# A nanobody against a Mob1-like protein

A phenylalanine on one helix of the target, a Mob1-like protein from Spironucleus salmonicida, lies amid a site built from helices and a neighbouring loop. The binder is a nanobody, numbered sequentially along its chain rather than by an antibody scheme.

Target: MFNRNQTIKQTQNYIPSLNNLQSMSLDMPNVSVPKDQSRNEWVAYHVFEFLKYMKDIQAIIQDTCTCPTMKCGGFEFMWSDGKATQSLSALEYFNKVESLIYKLSADESMFPIDNTKYQRDFIKKVSTIYRRMFRTFVHAYLQHQDYLKDQGLELVCLSKMKHFYYFCKEYDLCKKEDFSIIQGIIDKI

Starting binder: QVQLVESGGGLVQPGGSLRLSCAASGFRLYLFVMAWFRQAPGKEREGVSWLINSLDSPTYVDSVKDRFTISRHNANNTVYLQMNMLKPEDTAIYYCAAGRLNEEYREESARKYWGQGTQVTVSS

Structure prediction before any mutation:
Amino acid sequence: MFNRNQTIKQTQNYIPSLNNLQSMSLDMPNVSVPKDQSRNEWVAYHVFEFLKYMKDIQAIIQDTCTCPTMKCGGFEFMWSDGKATQSLSALEYFNKVESLIYKLSADESMFPIDNTKYQRDFIKKVSTIYRRMFRTFVHAYLQHQDYLKDQGLELVCLSKMKHFYYFCKEYDLCKKEDFSIIQGIIDKI
Amino acid sequence: QVQLVESGGGLVQPGGSLRLSCAASGFRLYLFVMAWFRQAPGKEREGVSWLINSLDSPTYVDSVKDRFTISRHNANNTVYLQMNMLKPEDTAIYYCAAGRLNEEYREESARKYWGQGTQVTVSS
Repeated sequence: MFNRNQTIKQTQNYIPSLNNLQSMSLDMPNVSVPKDQSRNEWVAYHVFEFLKYMKDIQAIIQDTCTCPTMKCGGFEFMWSDGKATQSLSALEYFNKVESLIYKLSADESMFPIDNTKYQRDFIKKVSTIYRRMFRTFVHAYLQHQDYLKDQGLELVCLSKMKHFYYFCKEYDLCKKEDFSIIQGIIDKI
Repeated sequence: QVQLVESGGGLVQPGGSLRLSCAASGFRLYLFVMAWFRQAPGKEREGVSWLINSLDSPTYVDSVKDRFTISRHNANNTVYLQMNMLKPEDTAIYYCAAGRLNEEYREESARKYWGQGTQVTVSS
């Protein structure tokens, strides 16, 4: 069972820190499935493309992130494997998402060699990966914004998060509530 | 069915170069870690280089770092090992191998698919 220890109220003042990006008009990502490719194969392929994004973001924040929990603005996320729930540091959470992807990558029933053999519940199963990955992009931006600005990397991280957001929206990989904390940011960039 | 076919081995003088090719069929590369292993006479087979295709992330054992380069060409489903500044100790049968990405991806036991090998001999 997922538990949230939410004690922090989100305010519209959170949006003003993004106003420093008013000159940043990011291109709309192209998330459309290519001709001759199935939706499931496209979604499966992007697990690994987005893992690249996650590892880039981890490398960017690795020297500065000492967050003792996986905090994303006013929310805190715990890790659940279905039997136990545990609080992880933010960097431990990144590592857990990578390990989950490795575990599922090795499962041929999950990622079949024959791209016509995806299981009926593939989108439901893979959404657990996408929802957790999204939290890593949100954490990096929200909790380390000043560091990203200082390093000149804020636009890079926003671009990756924007691509991920529109991909998840197009293929129903995350729930509307997953996006709520960053919706004002996405709408502005 | 998955098949791996190596080519490009041969005899070369010390300091020379060779490019090994591994043509893969029966799967898309992005699902796999491609690797080169080698077995020198009288020695156990050892890993040389790995490419996590999905991450475009090459790694190498220290003895070949800065001399060997692993790369891929997606259009023909082929992985390459460019071997420069070859030494007599690089003499071995070189194997292309593939396995799914997991935390033990560097291990020989993580390779499900193997090519037949190609001989590289470095001698004057």

All structures and binding outcomes here are computed, and none has been checked by experiment. Each trial edits the baseline, the best design up to that point.

## CDR2 and the flank of the site

Trial 1 is D56T/K112L. The binder's D56 grazes the target's K52, and its K112, in CDR3, forms a salt bridge with the target's E108. With these edits, the predicted hold on the target loosens sharply, and no reliable pose emerges. Losing the salt bridge is a plausible cause, but the two edits cannot be separated.

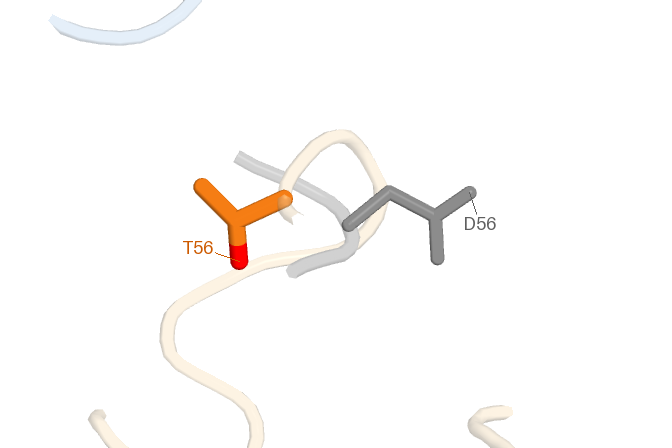
D56T laid onto the earlier pose, with the old side chain gray, the new one orange and no target residue (blue in close-ups) near enough to draw. Only one of the repeated predictions is pictured each time, with dashes for its possible hydrogen bonds; the discussion ignores those that don't recur across predictions.

Trial 2 is S57E, at a CDR2 serine with no lasting target contact. The variant comes out at about parity in predicted affinity. The glutamate only brushes the target's K55, probably too loosely for their opposite charges to matter. The starting design remains the baseline.

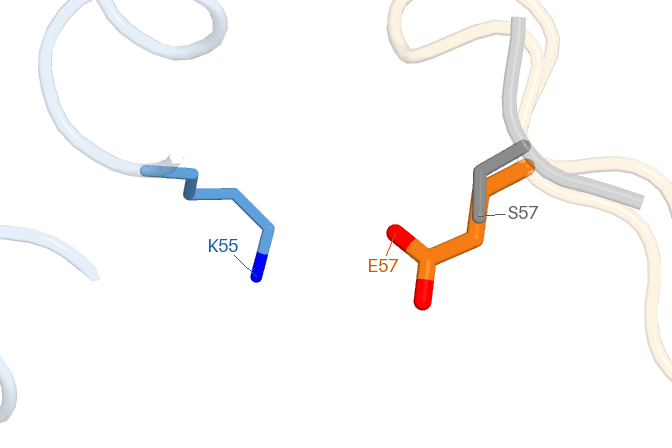
S57E beside the target's K55.

## CDR1, CDR3 and the target's loop

Trial 3 is F32Y, at a CDR1 ring that rests against the target's I113. Introducing it raises the predicted affinity, and it enters the baseline. The tyrosine touches I113 more lightly, while the binder's E103 gains packing against the target's S99. These contacts do not clearly explain the gain.

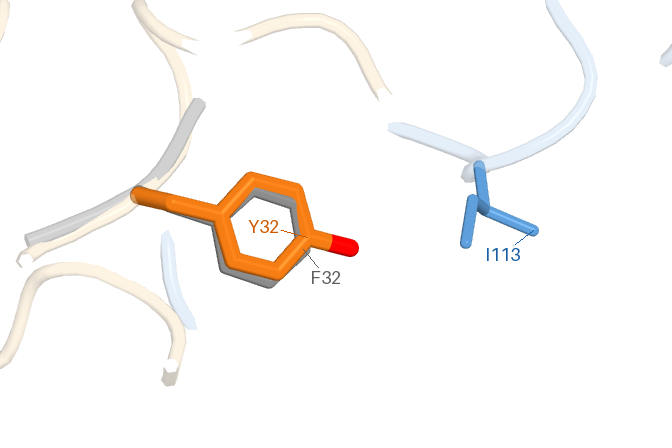
F32Y with the target's I113.

Trial 4 is R100S. This CDR3 arginine hydrogen-bonds to the backbone of the target's S105 and F111 and lies against A106 and E108. Predicted binding of the mutant is greatly diminished, with no dependable placement on the target. Serine is presumably too short to reach those backbone groups.

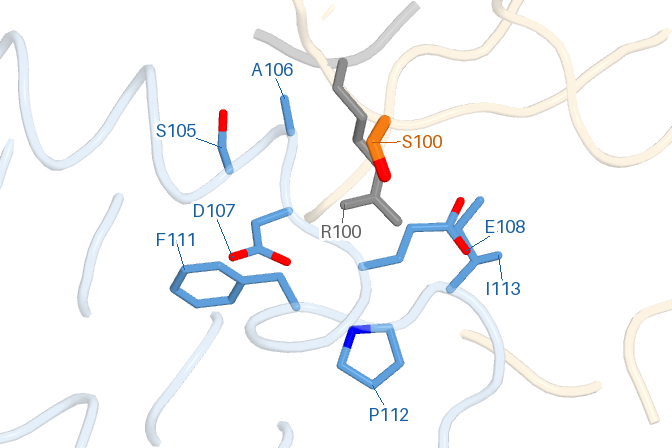
R100S among the target's S105, A106, E108 and F111.

Trial 5 is G26W, at a CDR1 glycine that skims the target's I113. The edit seems to leave predicted affinity intact. The tryptophan finds no stable partner, and the binder's R28 loses its packing against the target's E41. The ring probably points away from the interface.

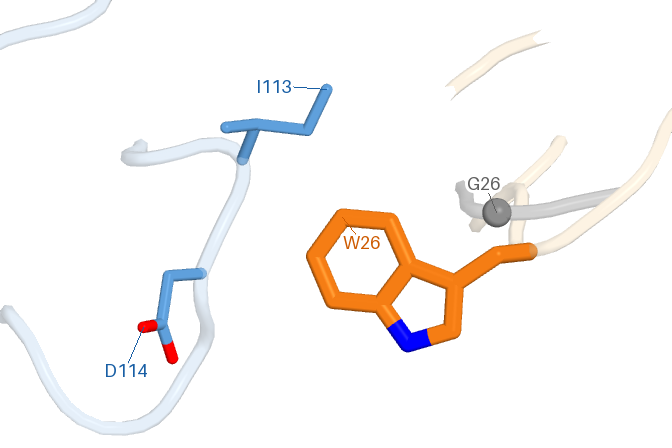
G26W near the target's I113 and D114.

Trial 6, G26K, replaces the same glycine next to the target's I113. With it, the modelled hold is essentially unchanged. The lysine makes no persistent contact either, and the binder's E103 loses its packing with the target's S99. Charge appears to offer no more than bulk here.

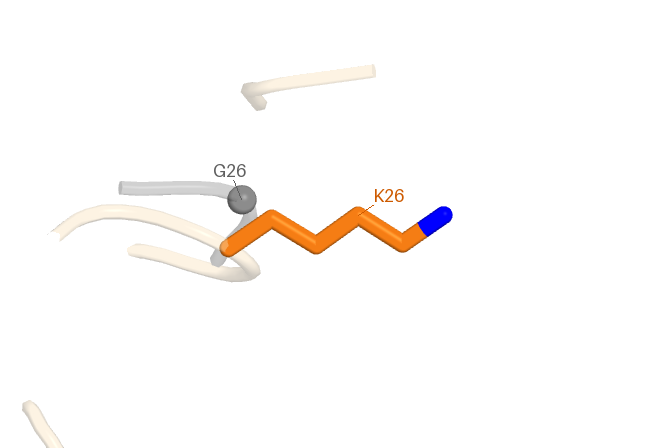
G26K, with no target residue close enough to draw.

Trial 7 is G26L/L101Y. Besides that glycine, it changes the binder's L101, which lies against the target's Y102 and makes a backbone hydrogen bond to S105. The variant shows rough parity in predicted affinity. L26 has no settled contact, and Y101 stays against the target's Y102 without the hydrogen bond.

The binder's I52 and L55 now also meet that tyrosine, while L55 leaves the target's K52 and K55, and the binder's Y30 loses packing with the target's E41. Gains and losses may cancel. None of the position 26 variants is kept.

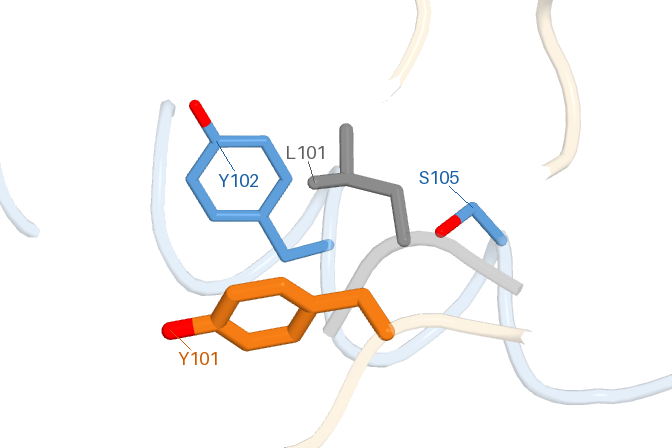
L101Y with the target's Y102 and S105.

Trial 8 is Y32Q, replacing the tyrosine in light contact with the target's I113. Introducing it lowers the predicted affinity steeply and leaves the pose uncertain. Since both phenylalanine and tyrosine support a pose, an aromatic ring seems to matter, perhaps by shaping the binder's loops.

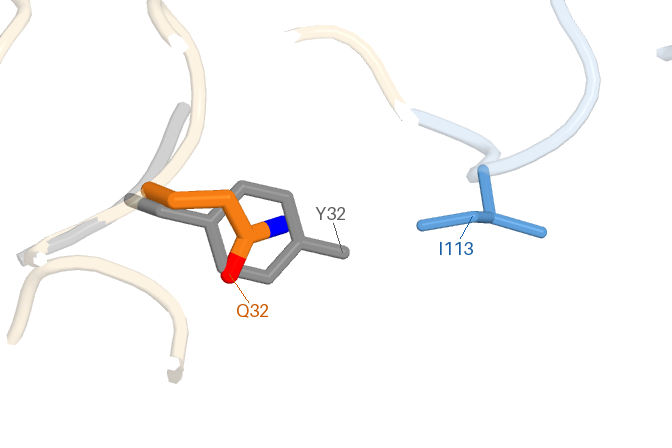
Y32Q with the target's I113.

Trial 9 is R28K. This CDR1 arginine forms a salt bridge with the target's E41, lies against E41 and N115, and hydrogen-bonds to Y118 and the backbone of P112 and I113. The mutant's predicted binding is enhanced, and K28 joins Y32 in the baseline.

Lysine keeps the salt bridge and those hydrogen bonds, now hydrogen-bonds to N115, and lies against I113. Its compact charged tip may fit this ring of acceptors better than the broad guanidinium. Elsewhere, the binder's L55 loses packing with the target's K55, as does the binder's R100 with the target's A106.

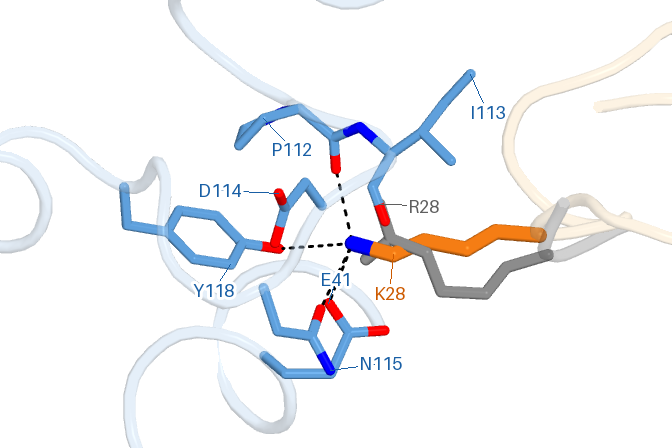
R28K amid the target's E41, P112, I113, N115 and Y118.

## The helical face and its borders

Trial 10 is L55V, at a CDR2 leucine set against the target's L51 and K52. The edit seems to diminish predicted affinity and is dropped. Valine keeps both contacts and adds the target's K55, so lost partners are not the explanation. The shorter side chain may fill the space less snugly.

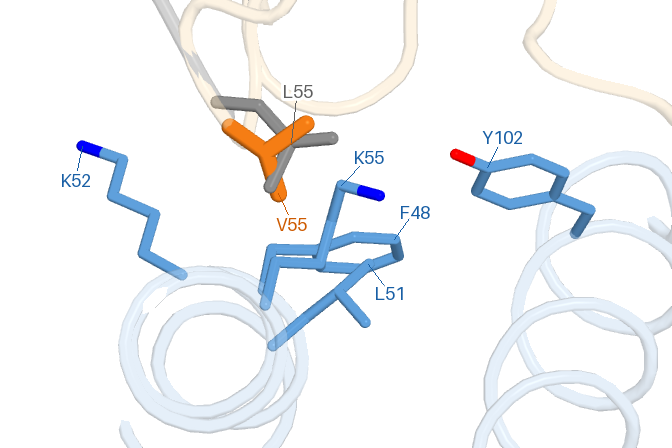
L55V by the target's L51, K52 and K55.

Trial 11 is Y30I. This CDR1 tyrosine hydrogen-bonds to the target's E41 and lies across E41, Y45 and F48. With the edit, the predicted hold loosens drastically, and no trustworthy complex results. Isoleucine has neither the hydroxyl nor the flat ring, and either loss could be responsible.

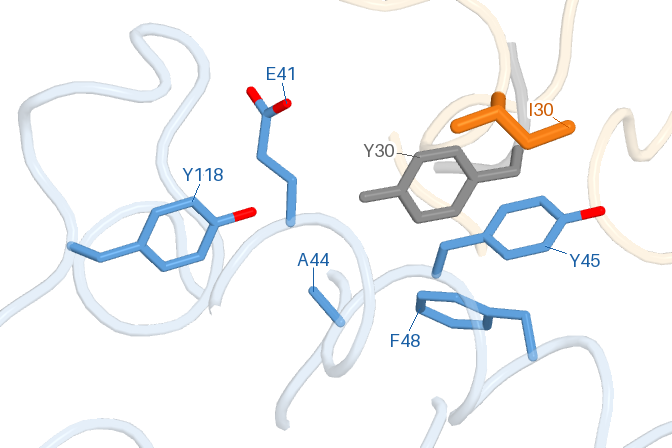
Y30I facing the target's E41, Y45 and F48.

Trial 12 is L31F/Y32F. The binder's L31 nestles against the target's F48 and F111, and its Y32 grazes the target's I113. The variant shows a large loss in predicted affinity.

F31 adds the target's A44, and F32 sits more fully on I113. The binder's F27 also gains I113 while its K28 loses that packing, and its R100 gains packing with the target's S105 and A106. Added contacts need not mean a better fit. Undoing F32Y probably costs something and F31 may crowd its pocket, but their shares are unknown.

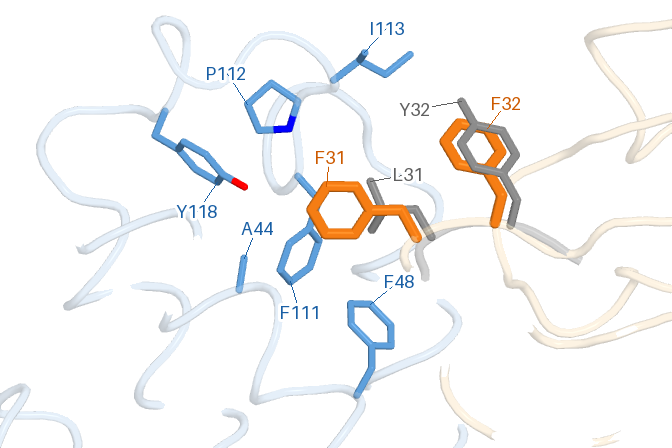
L31F/Y32F with the target's A44, F48, F111 and I113.

Trial 13 is R100K, at the arginine that bonds to the backbone of the target's S105 and F111 and leans on E108. Introducing it lowers the predicted affinity severely, with no credible pose. Taken with R100S, this suggests that positive charge is not enough, and that arginine's reach and branched hydrogen-bonding tip are needed.

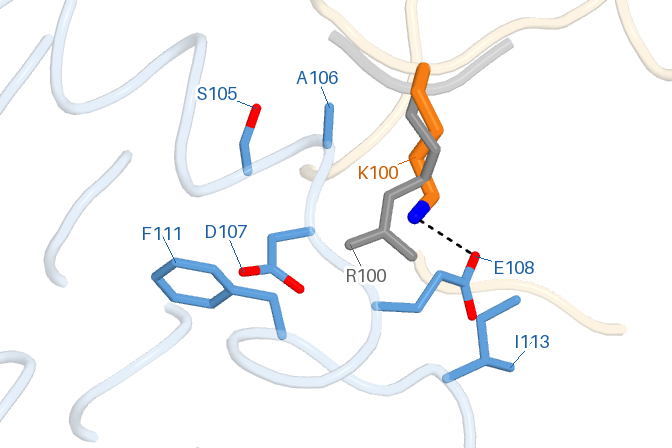
R100K among the target's S105, E108 and F111.

Trial 14 is L55G, removing the side chain that meets the target's L51 and K52. The mutant's predicted binding is heavily diminished, and its placement is unresolved. Leucine, valine and glycine fare progressively worse, consistent with a need for nonpolar bulk against this helix.

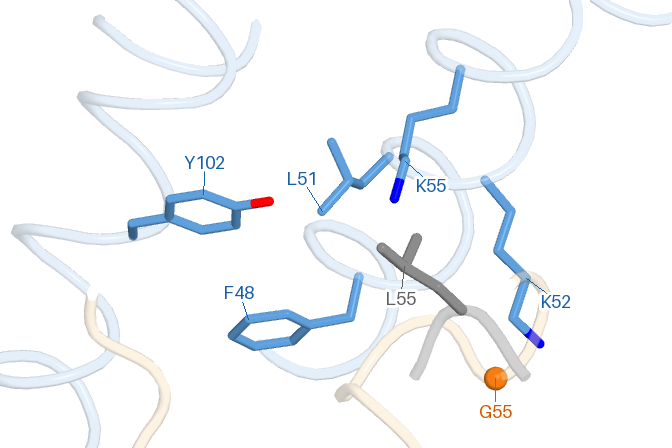
L55G opposite the target's L51 and K52.

## Around the target's Y102 and F48

Trial 15 is L101V, at the leucine that contacts the target's Y102 and makes a backbone hydrogen bond to S105. The edit seems to diminish predicted affinity and is not kept. Valine still meets Y102, but the hydrogen bond is gone. Smaller size or branching next to the backbone could be the cause.

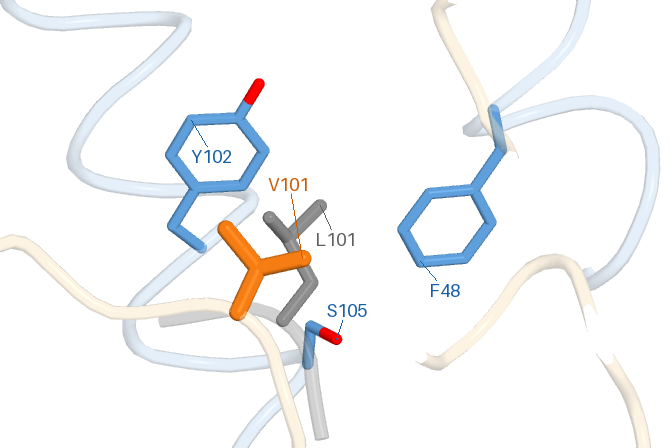
L101V with the target's F48, Y102 and S105.

Trial 16, L101I, replaces the same leucine by the target's Y102 and S105. With it, the predicted hold loosens. Isoleucine touches the target's F48 as well as Y102, but also lacks the hydrogen bond. It matches leucine in size, which points to the beta-branching it shares with valine. Tyrosine, which is not beta-branched, lost that bond too yet was tolerated alongside G26L.

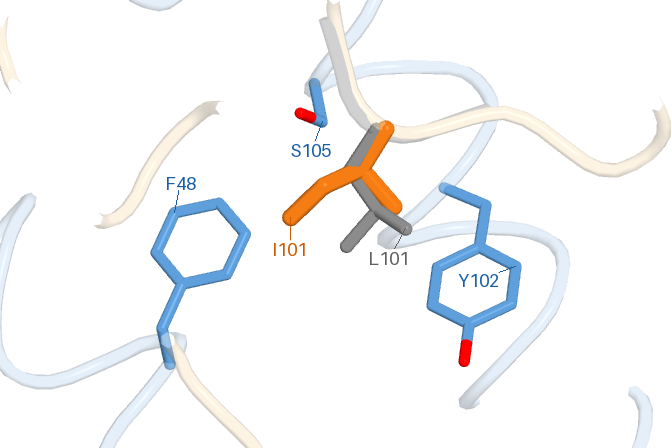
L101I with the target's F48, Y102 and S105.

Trial 17 is S54N, at a CDR2 serine tucked against the target's F48. The variant suffers a large loss in predicted affinity. Asparagine leaves F48 to touch and hydrogen-bond with the target's E49, while the binder's N53 meets F48. The larger side chain may shift the loop at a cost the new bond cannot repay.

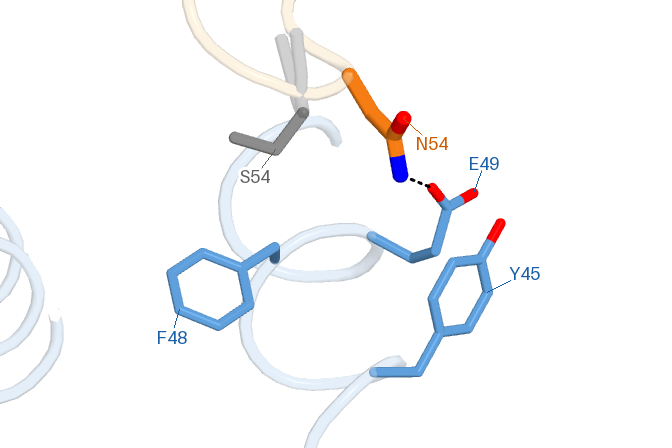
S54N near the target's Y45, F48 and E49.

Trial 18 is N102S/E103M, in CDR3. The binder's N102 brushes the target's Y102 and A106, and its E103 hydrogen-bonds to the target's S99 and lies against S99 and Y102. Introducing the pair raises the predicted affinity, and both are kept.

S102 stays peripheral, while M103 gives up the hydrogen bond and stretches along the target's S99, Y102 and K103. The binder's Y32, L101 and Y105 gain packing with the target's I113, S105 and Y102 respectively, while its L31 loses the target's F111. Methionine may suit this aromatic and aliphatic surface, but neither edit is tested alone.

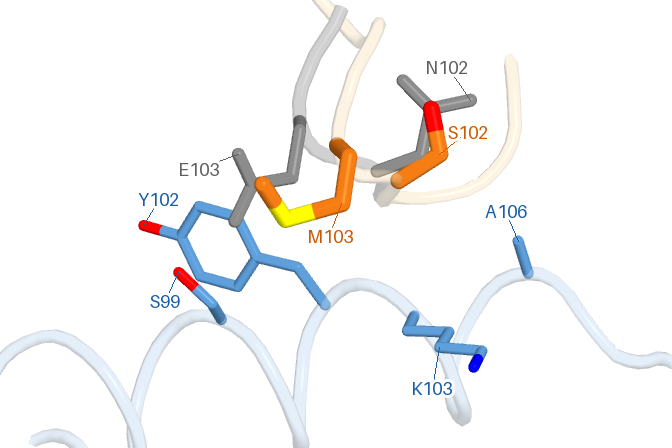
N102S/E103M with the target's S99, Y102, K103 and A106.

## The whole interface

The best design carries R28K/F32Y/N102S/E103M. It is predicted to bind far better than the start, with a confidently modelled interface.

Final binder: QVQLVESGGGLVQPGGSLRLSCAASGFKLYLYVMAWFRQAPGKEREGVSWLINSLDSPTYVDSVKDRFTISRHNANNTVYLQMNMLKPEDTAIYYCAAGRLSMEYREESARKYWGQGTQVTVSS

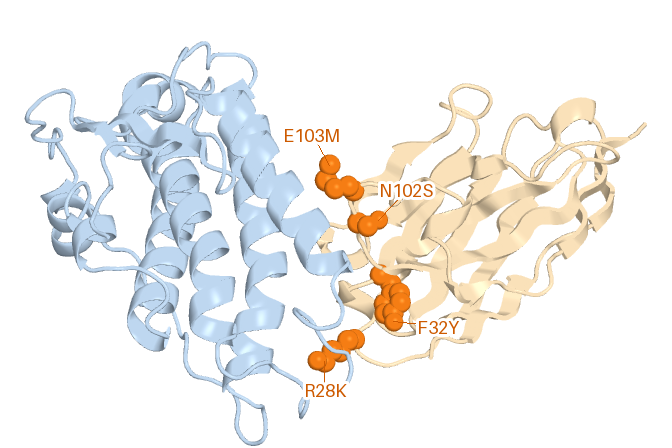
The final complex, with the target pale blue, the binder pale orange and side chains that differ from the start as orange spheres.

The predictions favor a binder with two positively charged anchors: lysine at 28, between the target's E41 and its loop, and arginine at 100, reaching the backbone of the target's S105 and F111. Around the target's F48, they favor a binder with tyrosine at 30, leucine at 31 and a small serine at 54. Binder position 55 prefers leucine against the target's L51 and K52, and position 32 prefers tyrosine by the target's I113. Near the target's Y102, the favored binder has leucine at 101 and the serine and methionine pair at 102 and 103.

Binder positions 26 and 57 tolerate the edits tried without benefit. The predictions argue against replacing the binder's R100, removing the rings at 30 or 32, shrinking 55, enlarging 54 or placing a beta-branched residue at 101. The pairs D56T/K112L and L31F/Y32F are also best avoided.